Redesigning a nanobody against the ancillary SecYEG translocon subunit

The target is the ancillary SecYEG translocon subunit from Enterobacteriaceae: MPADSKNTYGAFASLELAQQFVDKNDLQNAEKQLQQGLTAASDDNLKSVINMRLARVQLQLKQPDAALKTLDAVKGEGWTAIVADLRGEILLSKGDKQGRKQHGKRREKRCLTGAQRNDAYENK

The starting nanobody, numbered sequentially along its chain: QLQLVESGGGLVQAGGSMRLSCAASGTISNDIIGWHRQAPGKQRELVAKIFGGSISYDDSVKGRFTISRDNTKNTVYLQMNSLKVEDTAVYYCAAIDVRSPFRLYWGQGTQVTVSS

In silico complex, binder last:
């Protein structure tokens, strides 16, 4: 019903639907739901969360340039560290084809158990 | 893996007050926390949300409901004053983890019944 858009297309509903689609590995519909949620969000912090999750989905869709563009829409001092972490992950993904040489030289997973390198303690 | 547990619901007379609690199993200081409610036969609706210093309310509860957070207890509260019969619903706490992968978590809900 188009007259009840606030309750039907709320930002939390879009995030939940997107999460359900991601759980089913339906990344294209997850992206669609996040784009709809972005239109419905009424505050900058909720828009920022939606953009961060959208960038993650775009990375999973093998669209790292789109993911970087989406991250550029996230503004605000409180988001700087979180954006930097995800931007780094996206850039690393772009460089994995170029970065194989670095991993081949020193990676313990190839030659040794990775416990010290990975700090493989399992926390509960 | 974040678990959310709501408590504090029950029966209250119209005009009365009630405080709901949402206890989290882990740190939620950087999460967006929202209270939602769902009345019988109706769609779930966002009532209030908090993220850092940013708070917002649905128009139907402004001035009557107050959301707050105690980071030392990993708990979010919804203080409900001047309750109306129309506030009768199951109230759900939701949290959006703003760290990767930005998961959404829901509690199981607590019933609030407002009698006239």
């Amino acid at each position: 019903m188009p007259a009840d858009s606030k309750n039907t297309y709320g930002a939390f509903a879009s995030l939940e639907l997107a999460q359900q689609f991601v759980d089913k590995n339906d990344l294209q519909n997850a992206e669609k739901q996040l784009q709809q949620g972005l239109t419905a969000a009424s505050d900058d912090n909720l828009k920022s969360v939606i953009n961060m999750r959208l960038a993650r989905v775009q990375l999973q869709l093998k669209q790292p340039d789109a993911a970087l563009k989406t991250l550029d829409a996230v503004k605000g001092e409180g988001w700087t560290a979180i954006v930097a972490d995800l931007r780094g992950e996206i850039l690393l993904s772009k460089g994995d084809k170029q970065g194989r040489k670095q991993h081949g030289k020193r990676r313990e997973k190839r030659c040794l158990t990775g416990a010290q390198r990975n700090d493989a303690y399992e926390n509960k | 893996q974040l678990q959310l547990v709501e408590s504090g619901g029950g029966l209250v007379q119209a005009g009365g007050s009630m405080r709901l609690s949402c206890a989290a199993s882990g740190t939620i200081s950087n999460d967006i926390i929202g209270w939602h409610r769902q009345a019988p036969g109706k769609q779930r609706e966002l009532v209030a949300k908090i993220f850092g210093g940013s708070i917002s309310y649905d128009d139907s509860v402004k001035g009557r409901f107050t959301i707050s957070r105690d980071n030392t207890k990993n708990t979010v509260y919804l203080q409900m004053n001047s309750l109306k019969v129309e506030d009768t619903a199951v109230y759900y706490c939701a949290a959006i983890d703003v760290r990767s992968p930005f998961r959404l978590y829901w509690g199981q809900g607590t019933q609030v019944t407002v009698s006239s």

Every structure and effect described here comes from a computational prediction of the interface, not from a measurement.

Q: Round 1 makes the substitutions F51H/F102L/L104G. Binder F51 rests on target N45 and W79, binder F102 on target M52, R53 and I82, and binder L104 on target F12, L15 and E16. Is this likely to hurt the interaction?

A: Yes, it is predicted to hurt badly, and the starting nanobody remains the working design. No reliable binding arrangement emerges, perhaps because too much hydrophobic surface disappears at once.

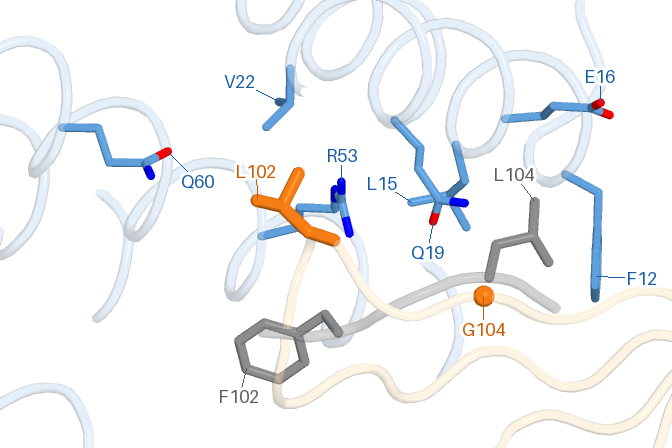
F102L and L104G overlaid on the earlier pose near target F12, L15 and R53, with old side chains gray, new ones orange and target residues blue. These views use one predicted model apiece and draw its polar contacts as dashes; a bond that most other predictions lack is treated as absent in the text.

Q: Round 2 tries I96F/L104N in the CDR3 loop. Both old side chains touch target F12 and L15, and binder I96 also reaches target V49. How is the favorability of binding affected?

A: It goes up sharply in the prediction, and this becomes the working design. The nanobody shifts, with its F96 against target F12 and L15. Binder N104 hydrogen bonds to target E16, R53 and the backbone of L15, keeping a backbone bond to target Q19. A ring probably suits the hydrophobic patch, while an amide, which both donates and accepts hydrogen bonds, suits its polar rim.

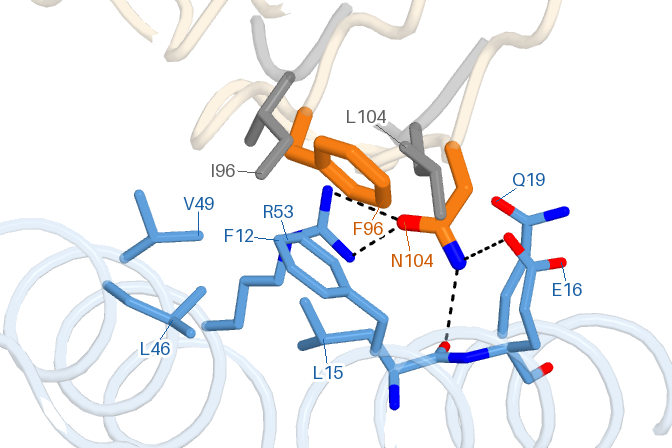
L104N and I96F with target F12, L15, E16, Q19 and R53.

Q: Round 3 brings V98R/N104Q. Binder V98 sits among target V49, M52, W79 and I82, while binder N104 bonds to target L15, E16, Q19 and R53. Does binding rise?

A: No, predicted binding falls steeply, and the variant is dropped. It has no dependable pose to inspect, but arginine may be unwelcome among hydrophobic neighbors, and glutamine may be too long to reproduce asparagine's bonds.

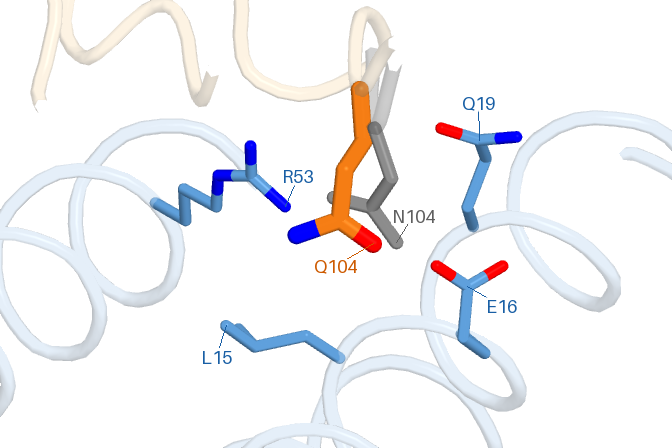
N104Q overlaid on the earlier pose, with target L15, E16, Q19 and R53.

Q: Round 4 tests F51M/F96E. Binder F51 lies against target N45 and W79, and binder F96 against target F12 and L15. How does binding shift, if at all?

A: Predicted binding hardly shifts, so the working design stays. The pose is different, though. Binder E96 forms a salt bridge with target R53 but sits near the like charge of target E16. Binder M51 touches target F12, L46 and V49 as well as N45 and W79, which may make up for the ring lost at position 96.

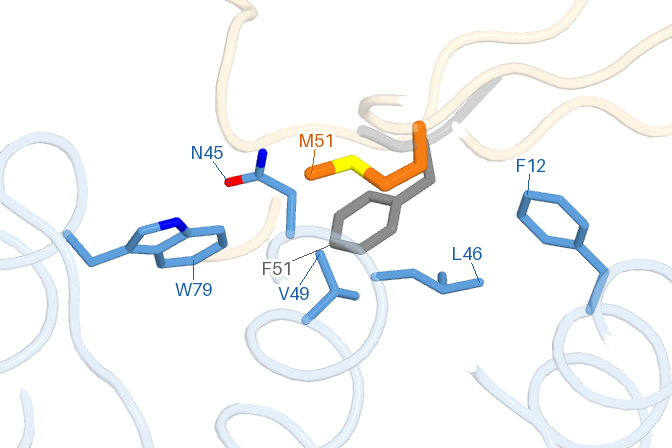
F51M with target F12, N45, L46, V49 and W79, the old binder overlaid on the new pose.

Q: Round 5 makes I55T/R99G. Binder I55 has no consistent target contact, and binder R99 only grazes target R56. Is this a gain or a loss for binding?

A: A predicted gain, and both substitutions carry forward. Binder T55 still has no steady partner and G99 merely brushes target R53 and R56, but the pose shifts and binder R103 settles against target Q19. Removing a positive charge near two target arginines may help, as may glycine's flexibility.

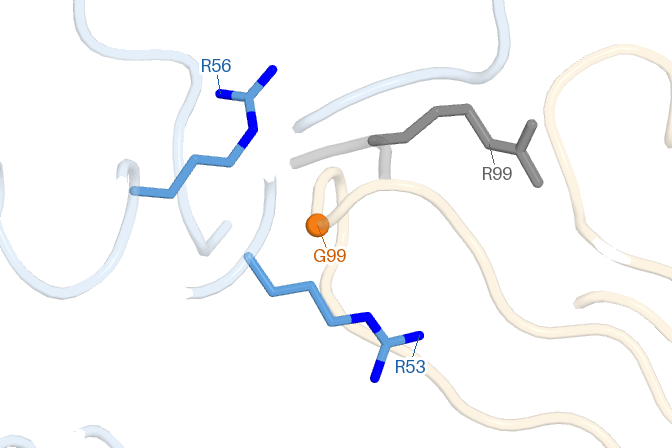
R99G with target R53 and R56, the old binder overlaid on the new pose.

Q: Round 6 introduces N30G/G53T/S100T. Binder N30 touches target I82, binder G53 has no steady contact, and binder S100 skims target R56. Is the interaction likely to suffer?

A: No, the change is predicted to help, and all three join the working design. Binder T100 hydrogen bonds to target R56, and binder F51 picks up target G78. Binder G30 and T53 make little or no contact, so the new bond is a plausible contributor, though its effect is not isolated.

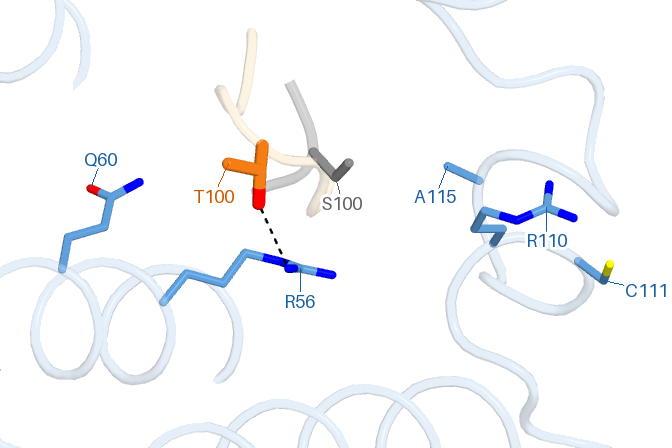
S100T with target R56, Q60 and R110.

Q: Round 7 tries S56Y/F96K/F102Y. Binder S56 grazes target D43, binder F96 covers target F12 and L15, and binder F102 now lies among target A18, Q19, V22, L34, R53 and V57. What happens to the favorability of binding?

A: It goes far down in the prediction, with no convincing pose, and nothing is kept. One suspect is binder K96, which would put a positive charge by a hydrophobic patch and near target R53, where glutamate could form a salt bridge.

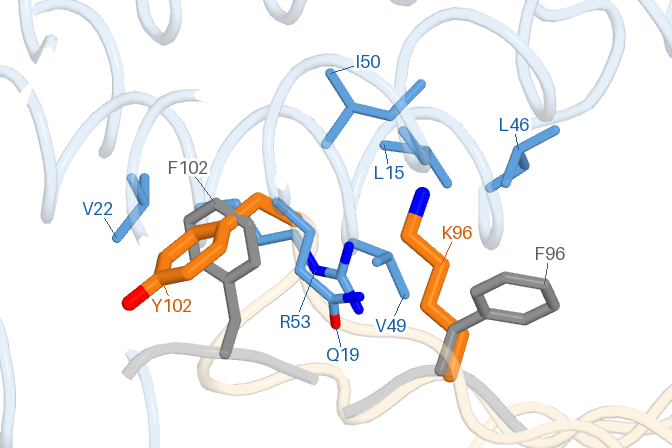
F102Y and F96K overlaid on the earlier pose, with target L15, Q19, V22 and R53.

Q: Round 8 combines I32Y/T100A/F102Y. Binder I32, in CDR1, touches target N45 and V49, binder T100 bonds to target R56, and binder F102 sits by target Q19, V22, R53 and their neighbors. Does binding rise?

A: Yes, predicted binding rises, giving a new working design with a shifted pose. Binder Y32 keeps the old contacts, adds target F12 and L46, and hydrogen bonds to target D43. Binder Y102 lies on target M52, R53 and R56, with a backbone bond to R53. Tyrosine's mix of ring and hydroxyl may suit these partly polar surfaces enough to outweigh the losses, which include the hydrogen bonds from binder positions 54 and 100.

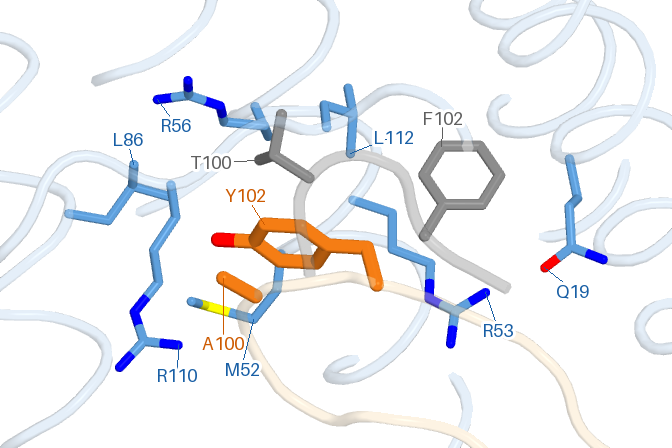
F102Y and T100A with target M52, R53 and R56.

Q: Round 9 restores three starting residues with F96I/A100S/Y102F. Binder F96 meets target F12 and L15, binder A100 has no steady partner, and binder Y102 meets target M52, R53 and R56. Which way does binding shift, if any?

A: Modelled binding shifts far downward, and the reversions are discarded. Binder I96 only brushes the target and no longer covers its F12, while binder F102 trades target M52 for V22 and V57. Binder R103 also lets go of target Q19. Looser packing along CDR3 is a likely cause.

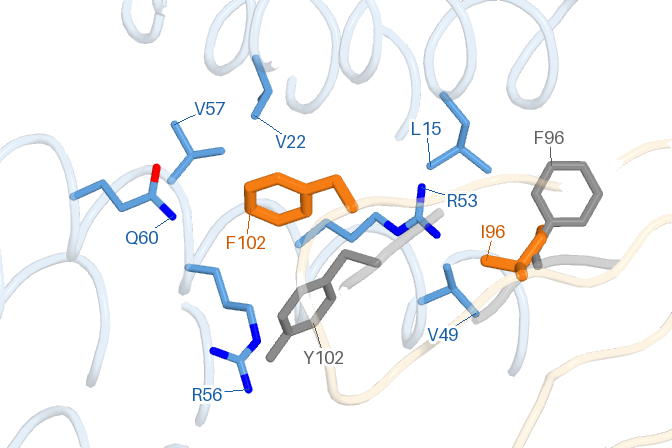
Y102F and F96I with target L15, V22, R53, R56 and V57.

Q: Round 10 pairs F96I/V98L. Binder F96 sits on target F12 and L15, and binder V98 on target W79. Is the variant a gain or a loss?

A: A large predicted loss, so neither is kept. Binder I96 touches target F12 and V49 but misses L15, and binder L98 touches target V49 and W79. As the pose shifts, binder Y102 and R103 lose hydrogen bonds to target R53 and Q19, respectively. Both substitutions are hydrophobic, so shape seems to matter here.

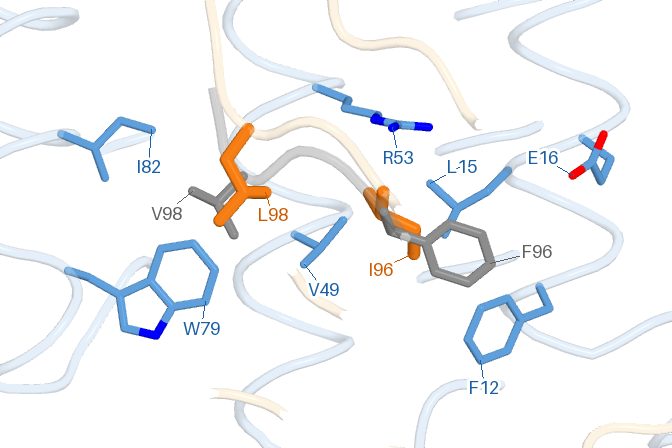
F96I and V98L with target F12, L15, V49 and W79.

Q: Round 11 makes Y102R/Y105H. Binder Y102 rests on target M52, R53 and R56, while binder Y105 has no lasting contact. Is this likely to hurt?

A: Yes, severely in the prediction, and the working design stands. The variant cannot be placed with confidence. An arginine beside target R53 and R56 could be repelled, although an indirect effect of Y105H cannot be excluded.

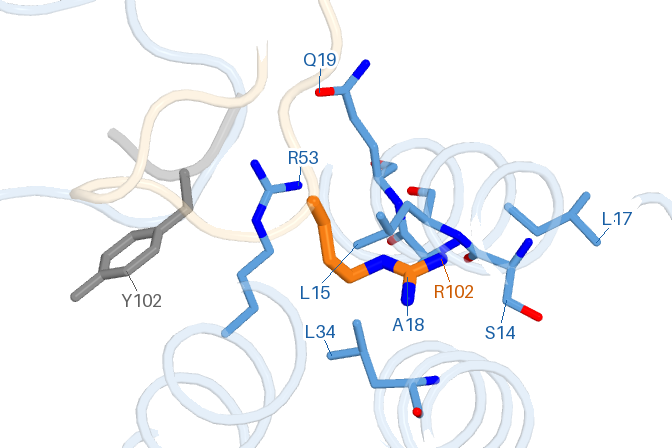
Y102R overlaid on the earlier pose, with target L15, Q19 and R53.

Q: Round 12 tests F96I/N104Q. Binder F96 contacts target F12 and L15, and binder N104 bonds to target L15, E16, Q19 and R53. How does the favorability of binding respond?

A: It is computed to drop sharply, and the pair is set aside. No trustworthy pose appears. Each substitution has already featured in a poor variant, and together they may weaken both the hydrophobic contact and the adjoining hydrogen bonds.

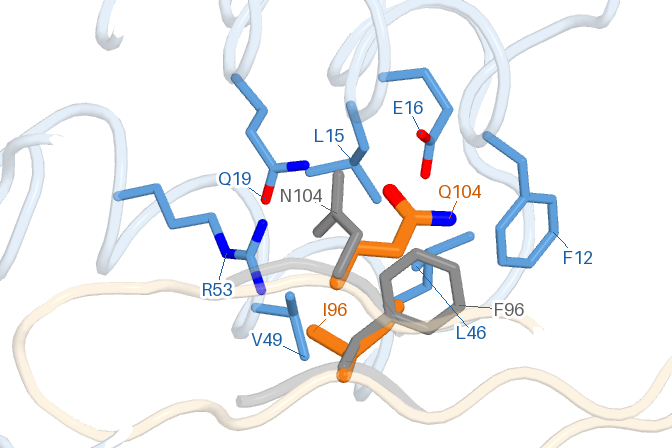
N104Q and F96I overlaid on the earlier pose, with target F12, L15, E16 and R53.

Q: Round 13 tries T27R/F51Y/Y105W. Binder T27 lightly touches target E122, binder F51 leans on target N45 and W79, and binder Y105 has no regular partner. Does binding rise?

A: No, it is predicted to fall a long way, and none is adopted. The added hydroxyl at binder position 51 may fit poorly beside target W79, but without a reliable pose the contacts cannot explain the result.

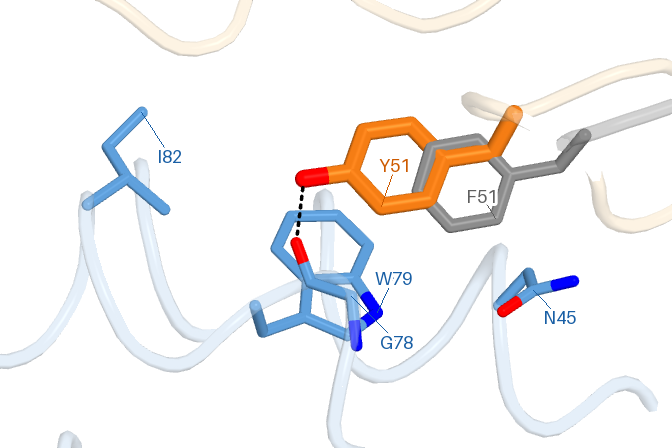
F51Y with target N45, G78, W79 and I82.

Q: Round 14 brings A100S/Y102F/N104M. Binder A100 makes no steady contact, binder Y102 lies on target M52, R53 and R56, and binder N104 bonds to target L15, E16, Q19 and R53. How does binding move, if at all?

A: Predicted binding moves steeply downward, with no settled pose, so the working design is unchanged. Methionine cannot replace asparagine's side-chain hydrogen bonds, which may matter, but the other two substitutions were also part of the loss in round 9.

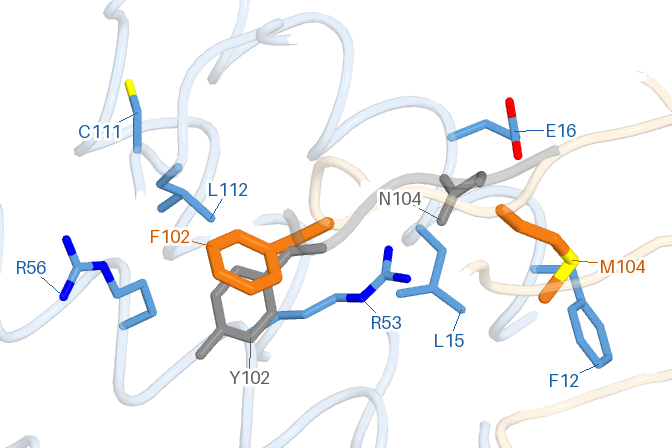
Y102F and N104M overlaid on the earlier pose, with target L15, E16, R53 and R56.

Q: Round 15 makes T27H/F96I/P101M. Binder T27 grazes target E122, binder F96 covers target F12 and L15, and binder P101 touches target R117. Is that a gain or a loss?

A: A heavy loss in the prediction, and nothing carries forward. In a shifted pose, binder H27 and M101 have no steady contacts, binder I96 holds only target F12, and binder R103 loses its bond to target Q19. Thinner hydrophobic packing and the loss of proline's rigidity could both contribute.

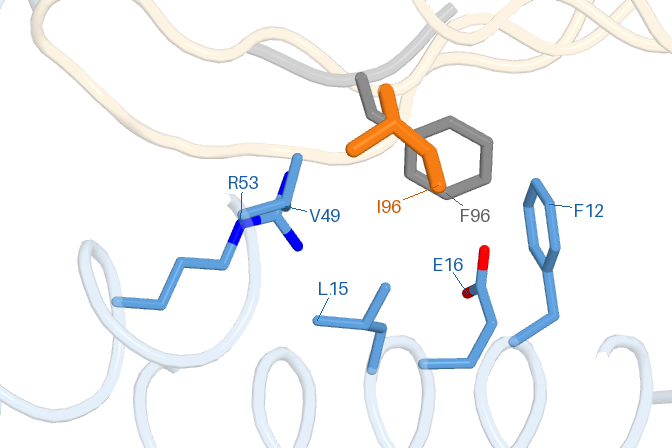
F96I with target F12, L15, V49 and R53.

Q: Round 16 pairs F96I/N104M. Binder F96 sits against target F12 and L15, and binder N104 against target L15, E16 and Q19, with a further bond to R53. Is the interaction likely to be harmed?

A: Yes, the expected harm is large, and the variant is dropped. Its placement is uncertain. The pair resembles the starting isoleucine and leucine, so it plausibly undoes the chemistry gained in round 2.

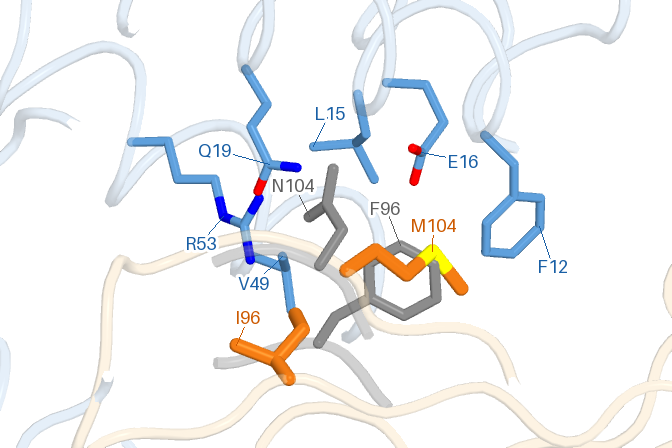
N104M and F96I overlaid on the earlier pose, with target F12, L15, E16 and Q19.

Q: Round 17 tests F51M/F96K/A100S. Binder F51 contacts target N45 and W79, binder F96 contacts target F12 and L15, and binder A100 has no steady partner. How is the favorability of binding affected?

A: It goes down greatly in the prediction, leaving no credible pose, and the working design stays. F51M was tolerated alongside F96E in round 4, so the sign of the charge near target R53 may matter, though other binder residues also differ between those variants.

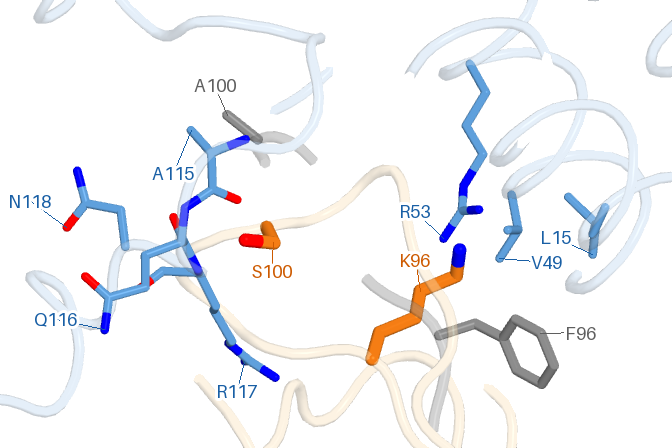
F96K and A100S overlaid on the earlier pose, with target L15, V49, R53 and R117.

Q: Round 18 introduces G26R/Y32V/P101L. Binder G26 skims target E122, and binder P101 meets target R117. Binder Y32 spans target F12, N45, L46 and V49 and bonds to D43. Does binding rise?

A: No, modelled binding falls sharply, and all three are discarded. There is no dependable pose, but valine lacks tyrosine's reach and hydroxyl, and replacing proline may loosen CDR3.

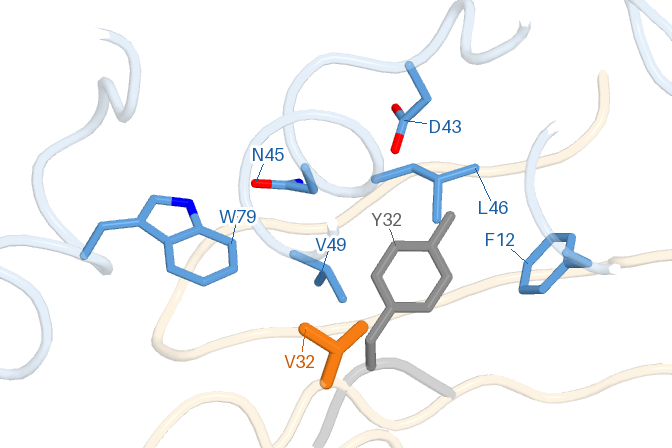
Y32V with target F12, D43, N45, L46 and V49.

Q: Round 19 tries F51Y/D97Q/N104S. Binder F51 touches target N45 and W79, binder D97 bonds through its backbone to target R53, and binder N104 bonds to target L15, E16, Q19 and R53. How does binding shift, if at all?

A: It is predicted to shift far downward, with no clear pose, and the variant is not kept. Serine may be too short to bridge asparagine's partners, and D97Q removes a negative charge near a target arginine. F51Y could also share the blame.

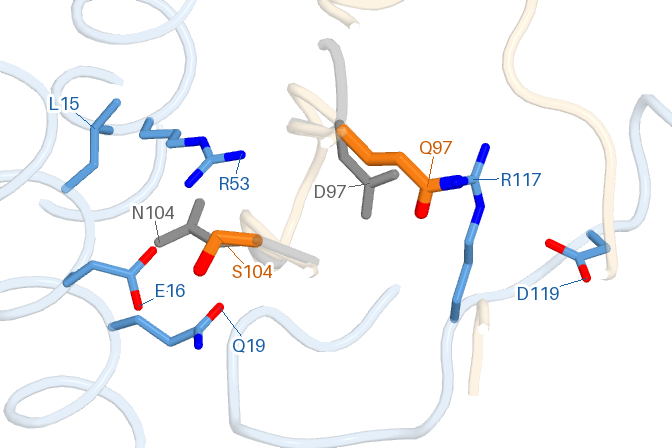
N104S and D97Q overlaid on the earlier pose, with target L15, E16, Q19 and R53.

The best design overall is the working design from round 8. It carries N30G/I32Y/G53T/I55T/I96F/R99G/S100A/F102Y/L104N and is predicted to bind far better than the starting nanobody, with a confidently modelled interface.

Its sequence: QLQLVESGGGLVQAGGSMRLSCAASGTISGDYIGWHRQAPGKQRELVAKIFGTSTSYDDSVKGRFTISRDNTKNTVYLQMNSLKVEDTAVYYCAAFDVGAPYRNYWGQGTQVTVSS

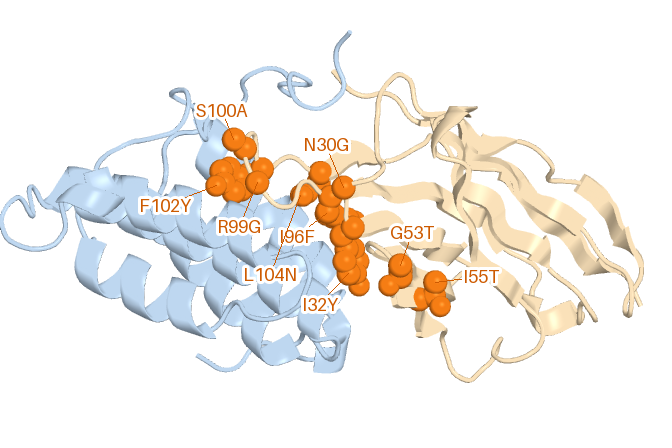
The whole final complex, with the target pale blue, the binder pale orange and side chains that differ from the start as orange spheres.

What does this target want from a binder? Every round changes several residues, so lessons about single positions are inferences. The predictions favor aromatic cover for the target's hydrophobic patch at F12, L15, L46 and V49. Binder F96 and Y32 supply it, with binder framework residues H36 and L46 also meeting target F12. At the patch's edge, target D43 takes a hydrogen bond from binder Y32 and a salt bridge from binder K49, while the hydrophobic binder residues F51 and V98 lie against target W79.

On the polar rim, the predictions favor asparagine at binder position 104, whose short amide appears well sized to link target E16, R53 and the L15 backbone. They also favor an aromatic residue at binder position 102, tyrosine in the best design, against target M52, R53 and R56. Between the two, binder R103 bonds to target Q19 and pairs with target D23.

The predictions argue against putting positive charge at binder positions 96, 98 or 102, near the target's arginines, and against trading the rings at 32 and 96 for smaller branched side chains. Glutamate at 96 only breaks even, alongside F51M and in a different pose. Variants that replace binder N104 or P101, or put tyrosine at 51, all fare much worse, so the predictions favor keeping the asparagine, proline and phenylalanine there.